# Minibinder substitutions against a GNAT family acetyltransferase

An arginine on a strand stands out at this site on a GNAT family acetyltransferase from Limosilactobacillus, bringing a positive charge to a surface rich in aromatic rings. The binder is a helical protein of 73 residues. All structures and outcomes here come from computational prediction of the interface, not from measurement.

Target sequence: MTKQVQGRFRAVTSSPQDLAQLEAIMRETFTDTFASEQSAEDLNAFLDKNYNQPVLKRELADQDSETFFYEVDGQPAAYLKVNWNAAQTEKQFENALEIQRIYVRQQFQKLHIGGILMRHALEIAQQQNRDQIWLGVYEHNLNAQGFYQHYGFKRVGQHTFTVGTDRQTDFLLAKKL

Starting binder: MISDEALKLIYEVVEEYLKNGGKDKYEFTENFNKKAKDNPEAQKFFLTLVQKMGLAQAVETLEFMYLAWKAKQ

A model of the two together, with the target as the first chain:
């Protein structure tokens, strides 16, 4: 039997409460990235010094972008950031919605929330009458690629780049609507 | 964690990126490679972000860190 979580979408605003919740999620993502290398104490000290919420207010003001919380039991479980028009991070996708971030917090994983976020993004693109929806994904993130392919995304391009001496590739995936 | 010296080098790349409109994450990466060619600590930090969250989120994270840092200067 498939277990369904019950939650709701809410647009993220520049209110102090929303900014604090968004900052907490972004700090959690950073901490998860470096957890195997650093203590929680050292990571929190670094983040307190180098990361704070006033910057997030500017990003939420972009009229060609929108961020949503998906809330479970009154708490942000996940967030979704979508862009269109000039806010898109690639120039080649005309009349398109970009999924820039689709993130489920660690304690809320395995509740099928990724699919809930994806269906919401597809709904937004349809409501905006977009011709396509697209995203970029790292070539070695096979699980994410499989997830997007399940929703009908197809590989339409790529970018190869180097970080230091390490060659990396992002695939561009799109779904016609 | 990353030293202040390596982080300031990264912030120089972010500053130039934002002056140029902040739209081309692959241009950011090329400029990062030029600036950080002799700084393996900066290279490791950025690569870790890229491999864990993808290039777009990695660059966005560095932008947020830079702007937060700059607001305190």
């Amino acid at each position: 039997m498939t277990k369904q979580v019950q939650g709701r979408f809410r647009a993220v605003t520049s209110s102090p409460q929303d900014l604090a919740q968004l900052e907490a999620i972004m700090r959690e993502t950073f901490t998860d990235t470096f957890a195997s290398e650093q203590s929680a104490e050292d990571l929190n000290a670094f983040l307190d010094k180098n990361y704070n919420q006033p910057v997030l207010k500017r990003e939420l003001a972009d009229q060609d972008s929108e961020t949503f919380f998906y809330e479970v039991d009154g708490q942000p479980a996940a967030y979704l950031k979508v862009n269109w028009n000039a806010a898109q991070t690639e120039k080649q996708f005309e009349n398109a919605l970009e999924i820039q971030r689709i993130y489920v917090r660690q304690q809320f994983q395995k509740l099928h929330i990724g699919g809930i976020l994806m269906r919401h993004a597809l709904e937004i693109a349809q409501q905006q009458n977009r011709d396509q929806i697209w995203l970029g994904v790292y070539e070695h993130n096979l699980n994410a690629q499989g997830f997007y392919q399940h929703y009908g995304f197809k590989r339409v391009g790529q970018h190869t780049f180097t970080v230091g001496t390490d060659r990396q590739t992002d695939f561009l995936l799109a779904k016609k609507l | 964690m990353i030293s202040d010296e390596a982080l300031k080098l990264i912030y120089e790349v972010v500053e130039e990126y934002l002056k140029n409109g902040g739209k081309d994450k692959y241009e950011f990466t090329e400029n990062f490679n030029k600036k950080a060619k002799d700084n393996p600590e900066a290279q490791k930090f950025f690569l870790t972000l890229v491999q864990k969250m993808g290039l777009a989120q990695a660059v966005e994270t560095l932008e947020f860190m830079y702007l937060a840092w700059k607001a305190k200067q």

Each variant is made from, and compared with, the baseline, the best design so far. Target residues are labelled as such; all others are the binder's.

## Tryptophan in place of Phe32, tyrosine in place of Phe64

Q: How would you characterise the predicted effect on binding?

A: Neutral: predicted binding is about the same, and the baseline stays. On helix 4, Tyr64 keeps most of the old packing and adds hydrogen bonds to target Glu59 and Arg101, which may only repay the cost of burying its hydroxyl. Position 32 on helix 2 merely grazes the target with either ring.

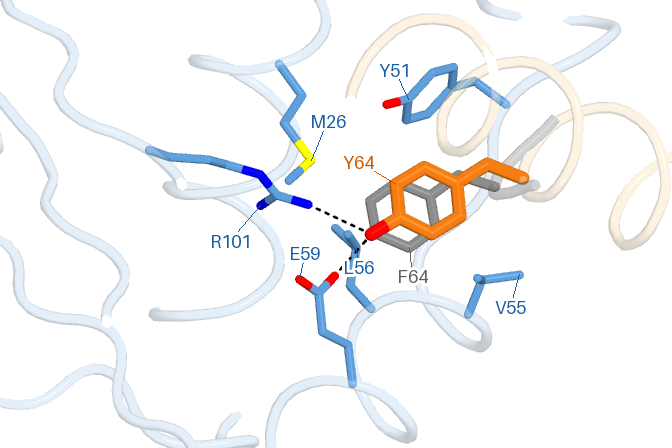
Tyrosine in place of Phe64 near target Tyr51, Glu59 and Arg101, with the old side chain gray, the new orange and the target blue. In every panel, a dashed line is a polar contact in that particular model; the text goes by what most predictions agree on, which may be fewer bonds.

## Histidine in place of Asn33, phenylalanine in place of Leu49

Q: Gain, loss or no change?

A: A predicted loss, so neither is kept. Asn33 on helix 2 hydrogen-bonds to the backbone of target Thr162 and Gly164, which histidine only brushes. That plausibly outweighs the extra packing of Phe49, on helix 3, against target Thr33.

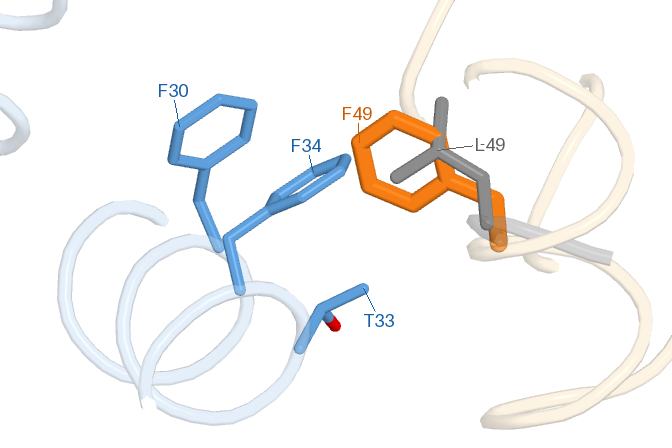
Phenylalanine in place of Leu49, with target Phe30, Thr33 and Phe34.

## Isoleucine in place of Thr48, serine in place of both Ala68 and Lys72

Q: How does this variant fare against the baseline?

A: It is predicted to fare better and becomes the baseline. On helix 3, the more hydrophobic Ile48 packs against target Glu37 as well as Phe34. On helix 4, Ser68 adds a hydrogen bond to the backbone of target Gln53, while Ser72 gives up one to target Lys49. No substitution can be credited alone.

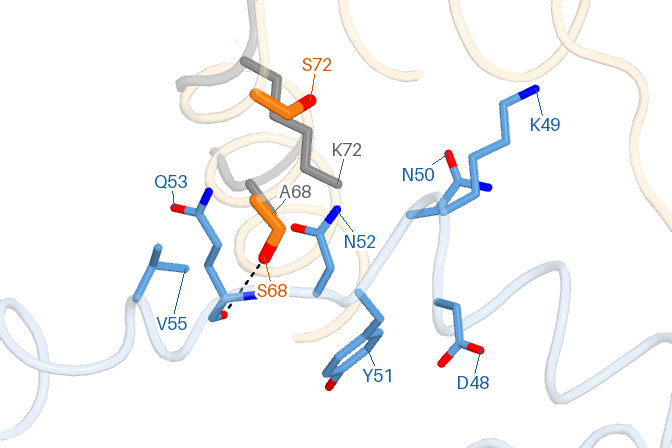
Serine in place of Ala68 and Lys72, with target Lys49, Tyr51, Asn52 and Gln53.

## Lysine in place of Gln43, tyrosine in place of Leu67

Q: What is the effect on binding?

A: Unfavourable: predicted binding suffers, and both are dropped. Lys43 on helix 3 gains a salt bridge to target Asp166, and Tyr67 on helix 4 a hydrogen bond to target Arg58. These gains do not explain the result, though Met1 and Tyr26 lose contacts elsewhere.

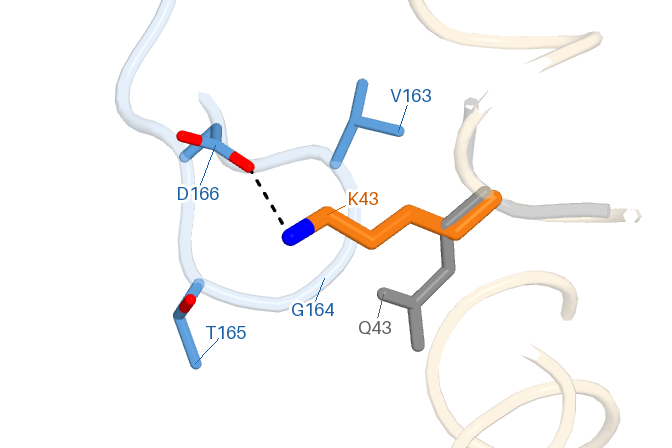
Lysine in place of Gln43, with target Val163, Gly164 and Asp166.

## Lysine in place of Glu5, valine in place of Thr29

Q: Gain, loss or no change from this pair?

A: A computed gain, and both carry forward. Thr29 on helix 2 only skims target Phe161, whereas valine settles against it. A methyl probably suits that ring better than a hydroxyl does. Position 5 on helix 1 makes no lasting contact either way.

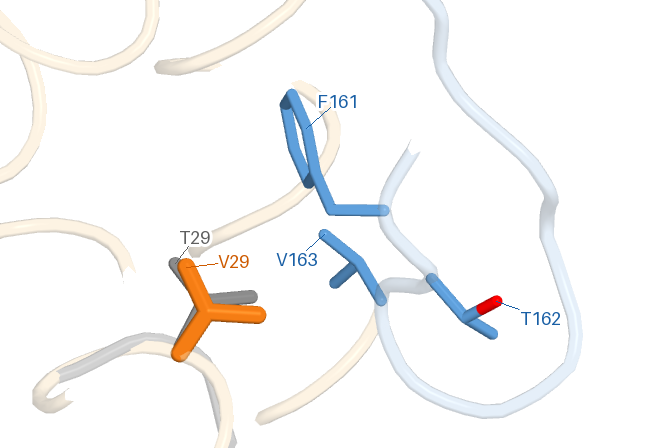
Valine in place of Thr29, with target Phe161, Thr162 and Val163.

## Leucine in place of Asn33, glycine in place of Ser68

Q: Could you describe briefly how this variant fares?

A: It fares far worse in prediction and is discarded. Leu33 trades hydrogen bonds to the target backbone for packing. Gly68 still bonds to target Asn52 but loses contact with target Tyr51 and Gln53, and its flexibility may also loosen helix 4.

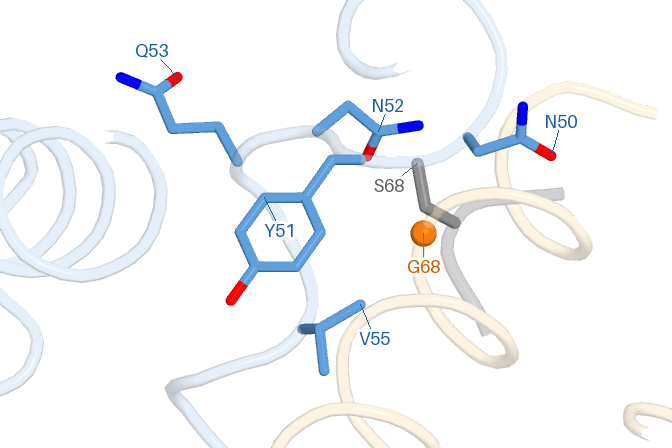
Glycine in place of Ser68, with target Tyr51, Asn52 and Gln53.

## Lysine in place of Tyr26, histidine in place of Lys44

Q: How would you characterise the effect of these substitutions?

A: Strongly unfavourable: modelled binding suffers greatly, and the baseline stands. Tyr26 on helix 2 lies against target His159 and Phe161 and hydrogen-bonds to target Glu90; lysine, lacking the ring, holds none of these. On helix 3, His44 reduces the salt bridge with target Glu37 to a hydrogen bond.

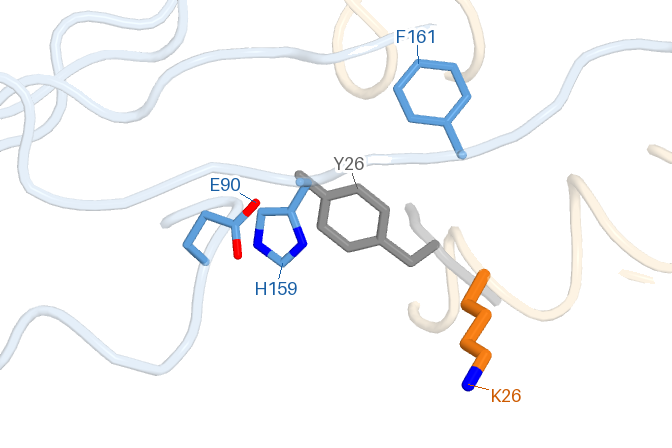
Lysine in place of Tyr26, with target Glu90, His159 and Phe161.

## Leucine in place of both Gln43 and Lys52

Q: Is this a gain, a loss or no change?

A: A predicted loss, so neither stays. Both helix 3 positions keep their packing, and Leu43 adds target Val163. The cause may lie elsewhere: Asp4 loses its salt bridge to target Lys49, and Phe64 and Leu67 lose some packing.

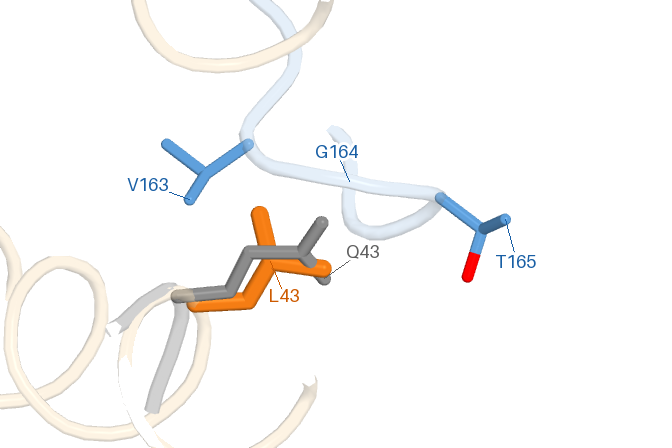
Leucine in place of Gln43, with target Val163, Gly164 and Thr165.

## Valine in place of Ile2, isoleucine in place of Leu67

Q: How does this variant compare with the baseline?

A: It is predicted to fare worse and is set aside. Val2, in the opening loop, still meets target Phe46. Ile67 keeps target Val55 but loses target Arg58, and nearby Ser68 and Ala71 shed packing. Branching close to the backbone may suit this helical position poorly.

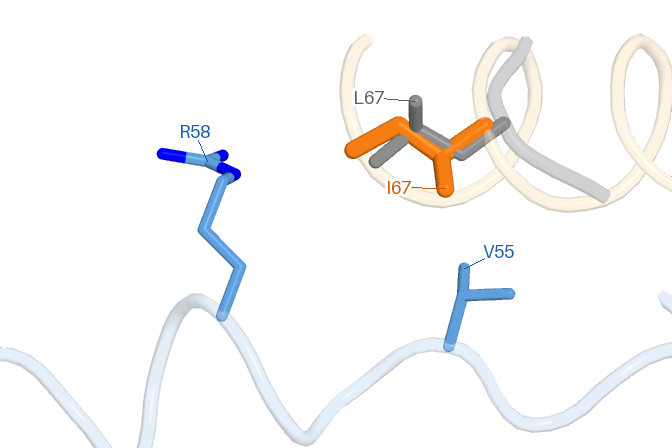
Isoleucine in place of Leu67, with target Val55 and Arg58.

## Glutamate in place of Asp4, asparagine in place of Gln57

Q: What effect does this pair have on binding?

A: Favourable: predicted binding improves, giving a new baseline. Gln57 on helix 4 simply rests against target Arg101. The shorter asparagine also hydrogen-bonds to it, and to the backbone and side chain of target Gln100. This likely outweighs the salt bridge to target Lys49 that Glu4 forfeits on helix 1.

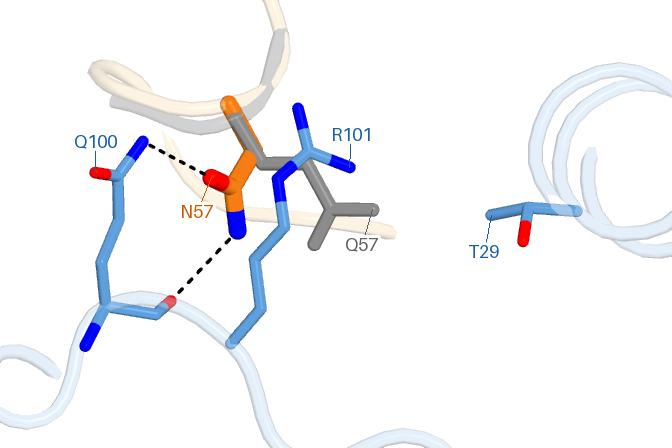
Asparagine in place of Gln57, with target Gln100 and Arg101.

## Alanine in place of Leu7, asparagine in place of Leu67

Q: Gain, loss or no change from these substitutions?

A: A computed loss, and both leucines stay. Leu7 on helix 1 touches target Phe46 and Asn50, which alanine no longer reaches. Asn67 still meets target Val55, but a polar amide is probably a poorer partner for that hydrophobic side chain.

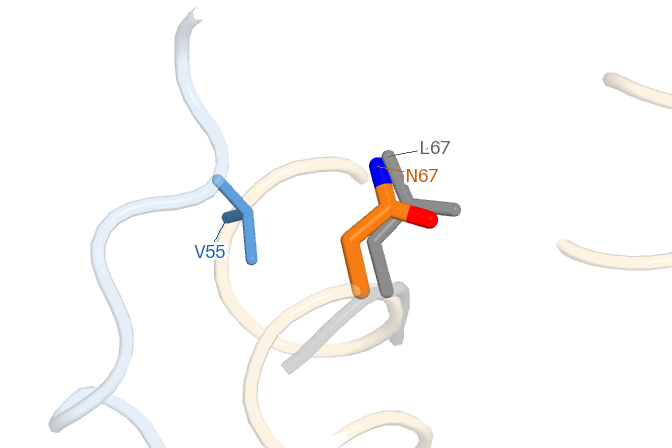
Asparagine in place of Leu67, with target Val55.

## Histidine in place of Lys52, glutamine in place of Asn57

Q: How does this variant fare?

A: Far worse, by prediction, so the baseline holds. Gln57 loses the hydrogen bonds to target Gln100 and Arg101, suggesting that the amide's reach matters. His52 touches target Thr33 as lysine does, but may share the blame.

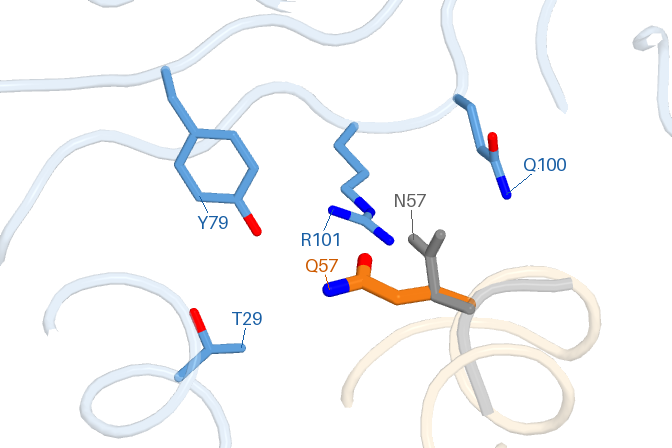
Glutamine in place of Asn57, with target Tyr79, Gln100 and Arg101.

## Glutamine in place of both Asn33 and Glu60, arginine in place of Lys44

Q: How would you characterise the combined effect?

A: Strongly unfavourable: predicted binding falls sharply, and none is kept. Neutral Gln60 on helix 4 loses the salt bridges to target Lys81 and Arg101, while Gln33 loses the bond to the backbone of target Thr162. Either could be costly. Arg44 preserves the salt bridge to target Glu37.

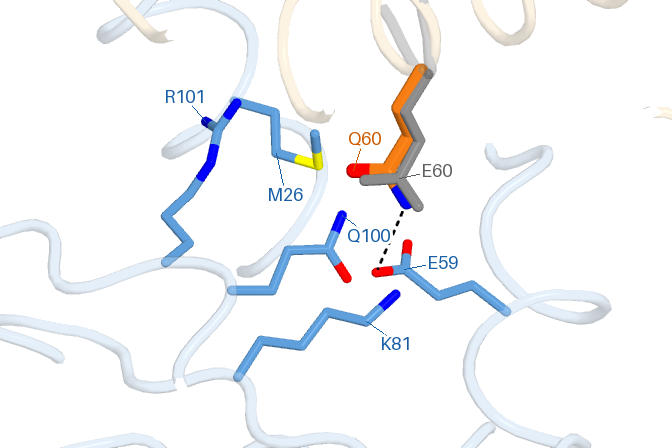
Glutamine in place of Glu60, with target Glu59, Lys81 and Arg101.

## Glutamine in place of both Asn57 and Ser72, aspartate in place of Glu60

Q: Do these bring gain, loss or no change?

A: A predicted loss, leaving the baseline unchanged. Gln57 again gives up its hydrogen bonds, a likely cause. Asp60 keeps the salt bridge to target Arg101 but not to target Lys81, and Gln72 adds a hydrogen bond to target Asn52.

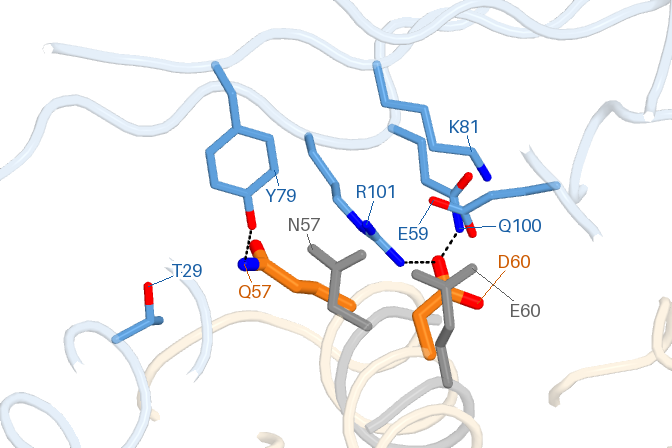
Aspartate in place of Glu60 and glutamine in place of Asn57, with target Lys81, Gln100 and Arg101.

## Serine in place of Ala6, aspartate in place of Glu60

Q: Could you say how this variant fares against the baseline?

A: It is predicted to fare better, and both are kept. Asp60 retains its bonds to target Gln100 and Arg101, loses target Lys81 and remains near the like charge of target Glu59. Ser6 on helix 1 has no lasting contact. The benefit may be indirect, as Gly22 and Glu63 now engage target Arg58, and Gln51 meets target Gln168.

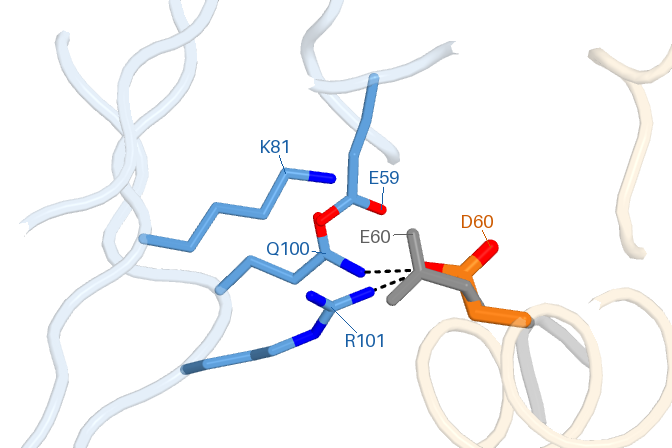
Aspartate in place of Glu60, with target Glu59, Lys81, Gln100 and Arg101.

## What this target wants from a binder

The best design, predicted to be far better than the start, carries Glu4, Lys5, Ser6, Val29, Ile48, Asn57, Asp60, Ser68 and Ser72.

Final binder: MISEKSLKLIYEVVEEYLKNGGKDKYEFVENFNKKAKDNPEAQKFFLILVQKMGLANAVDTLEFMYLSWKASQ

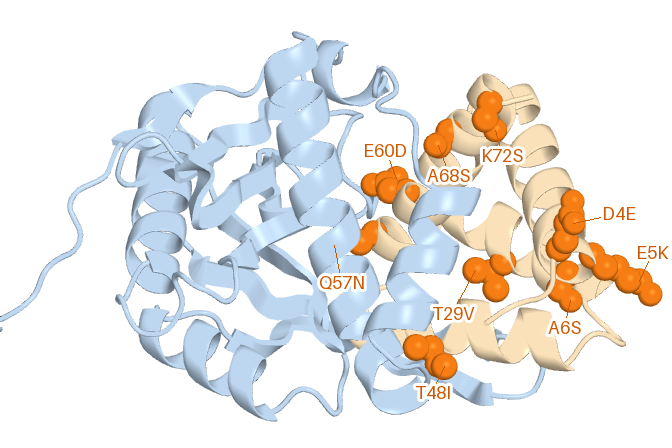
The final complex, with the target pale blue, the binder pale orange and side chains that differ from the start as orange spheres.

Because substitutions come in groups, each position's preference is an inference. The predictions favour aromatic or hydrophobic side chains against the target's rings: Tyr26 and Val29 on target Phe161, Ile48 and Leu49 on target Phe34, and Leu7 on target Phe46.

They also favour short polar side chains that reach the target backbone, namely Asn33, Asn57 and Ser68, and an acid at position 60 facing target Arg101.

They disfavour replacing Asn33 or Leu67, lengthening Asn57, neutralising position 60, removing the ring of Tyr26, and trimming Leu7 or Ser68. Extra contacts alone, as at positions 43 and 64, do not ensure better predicted binding.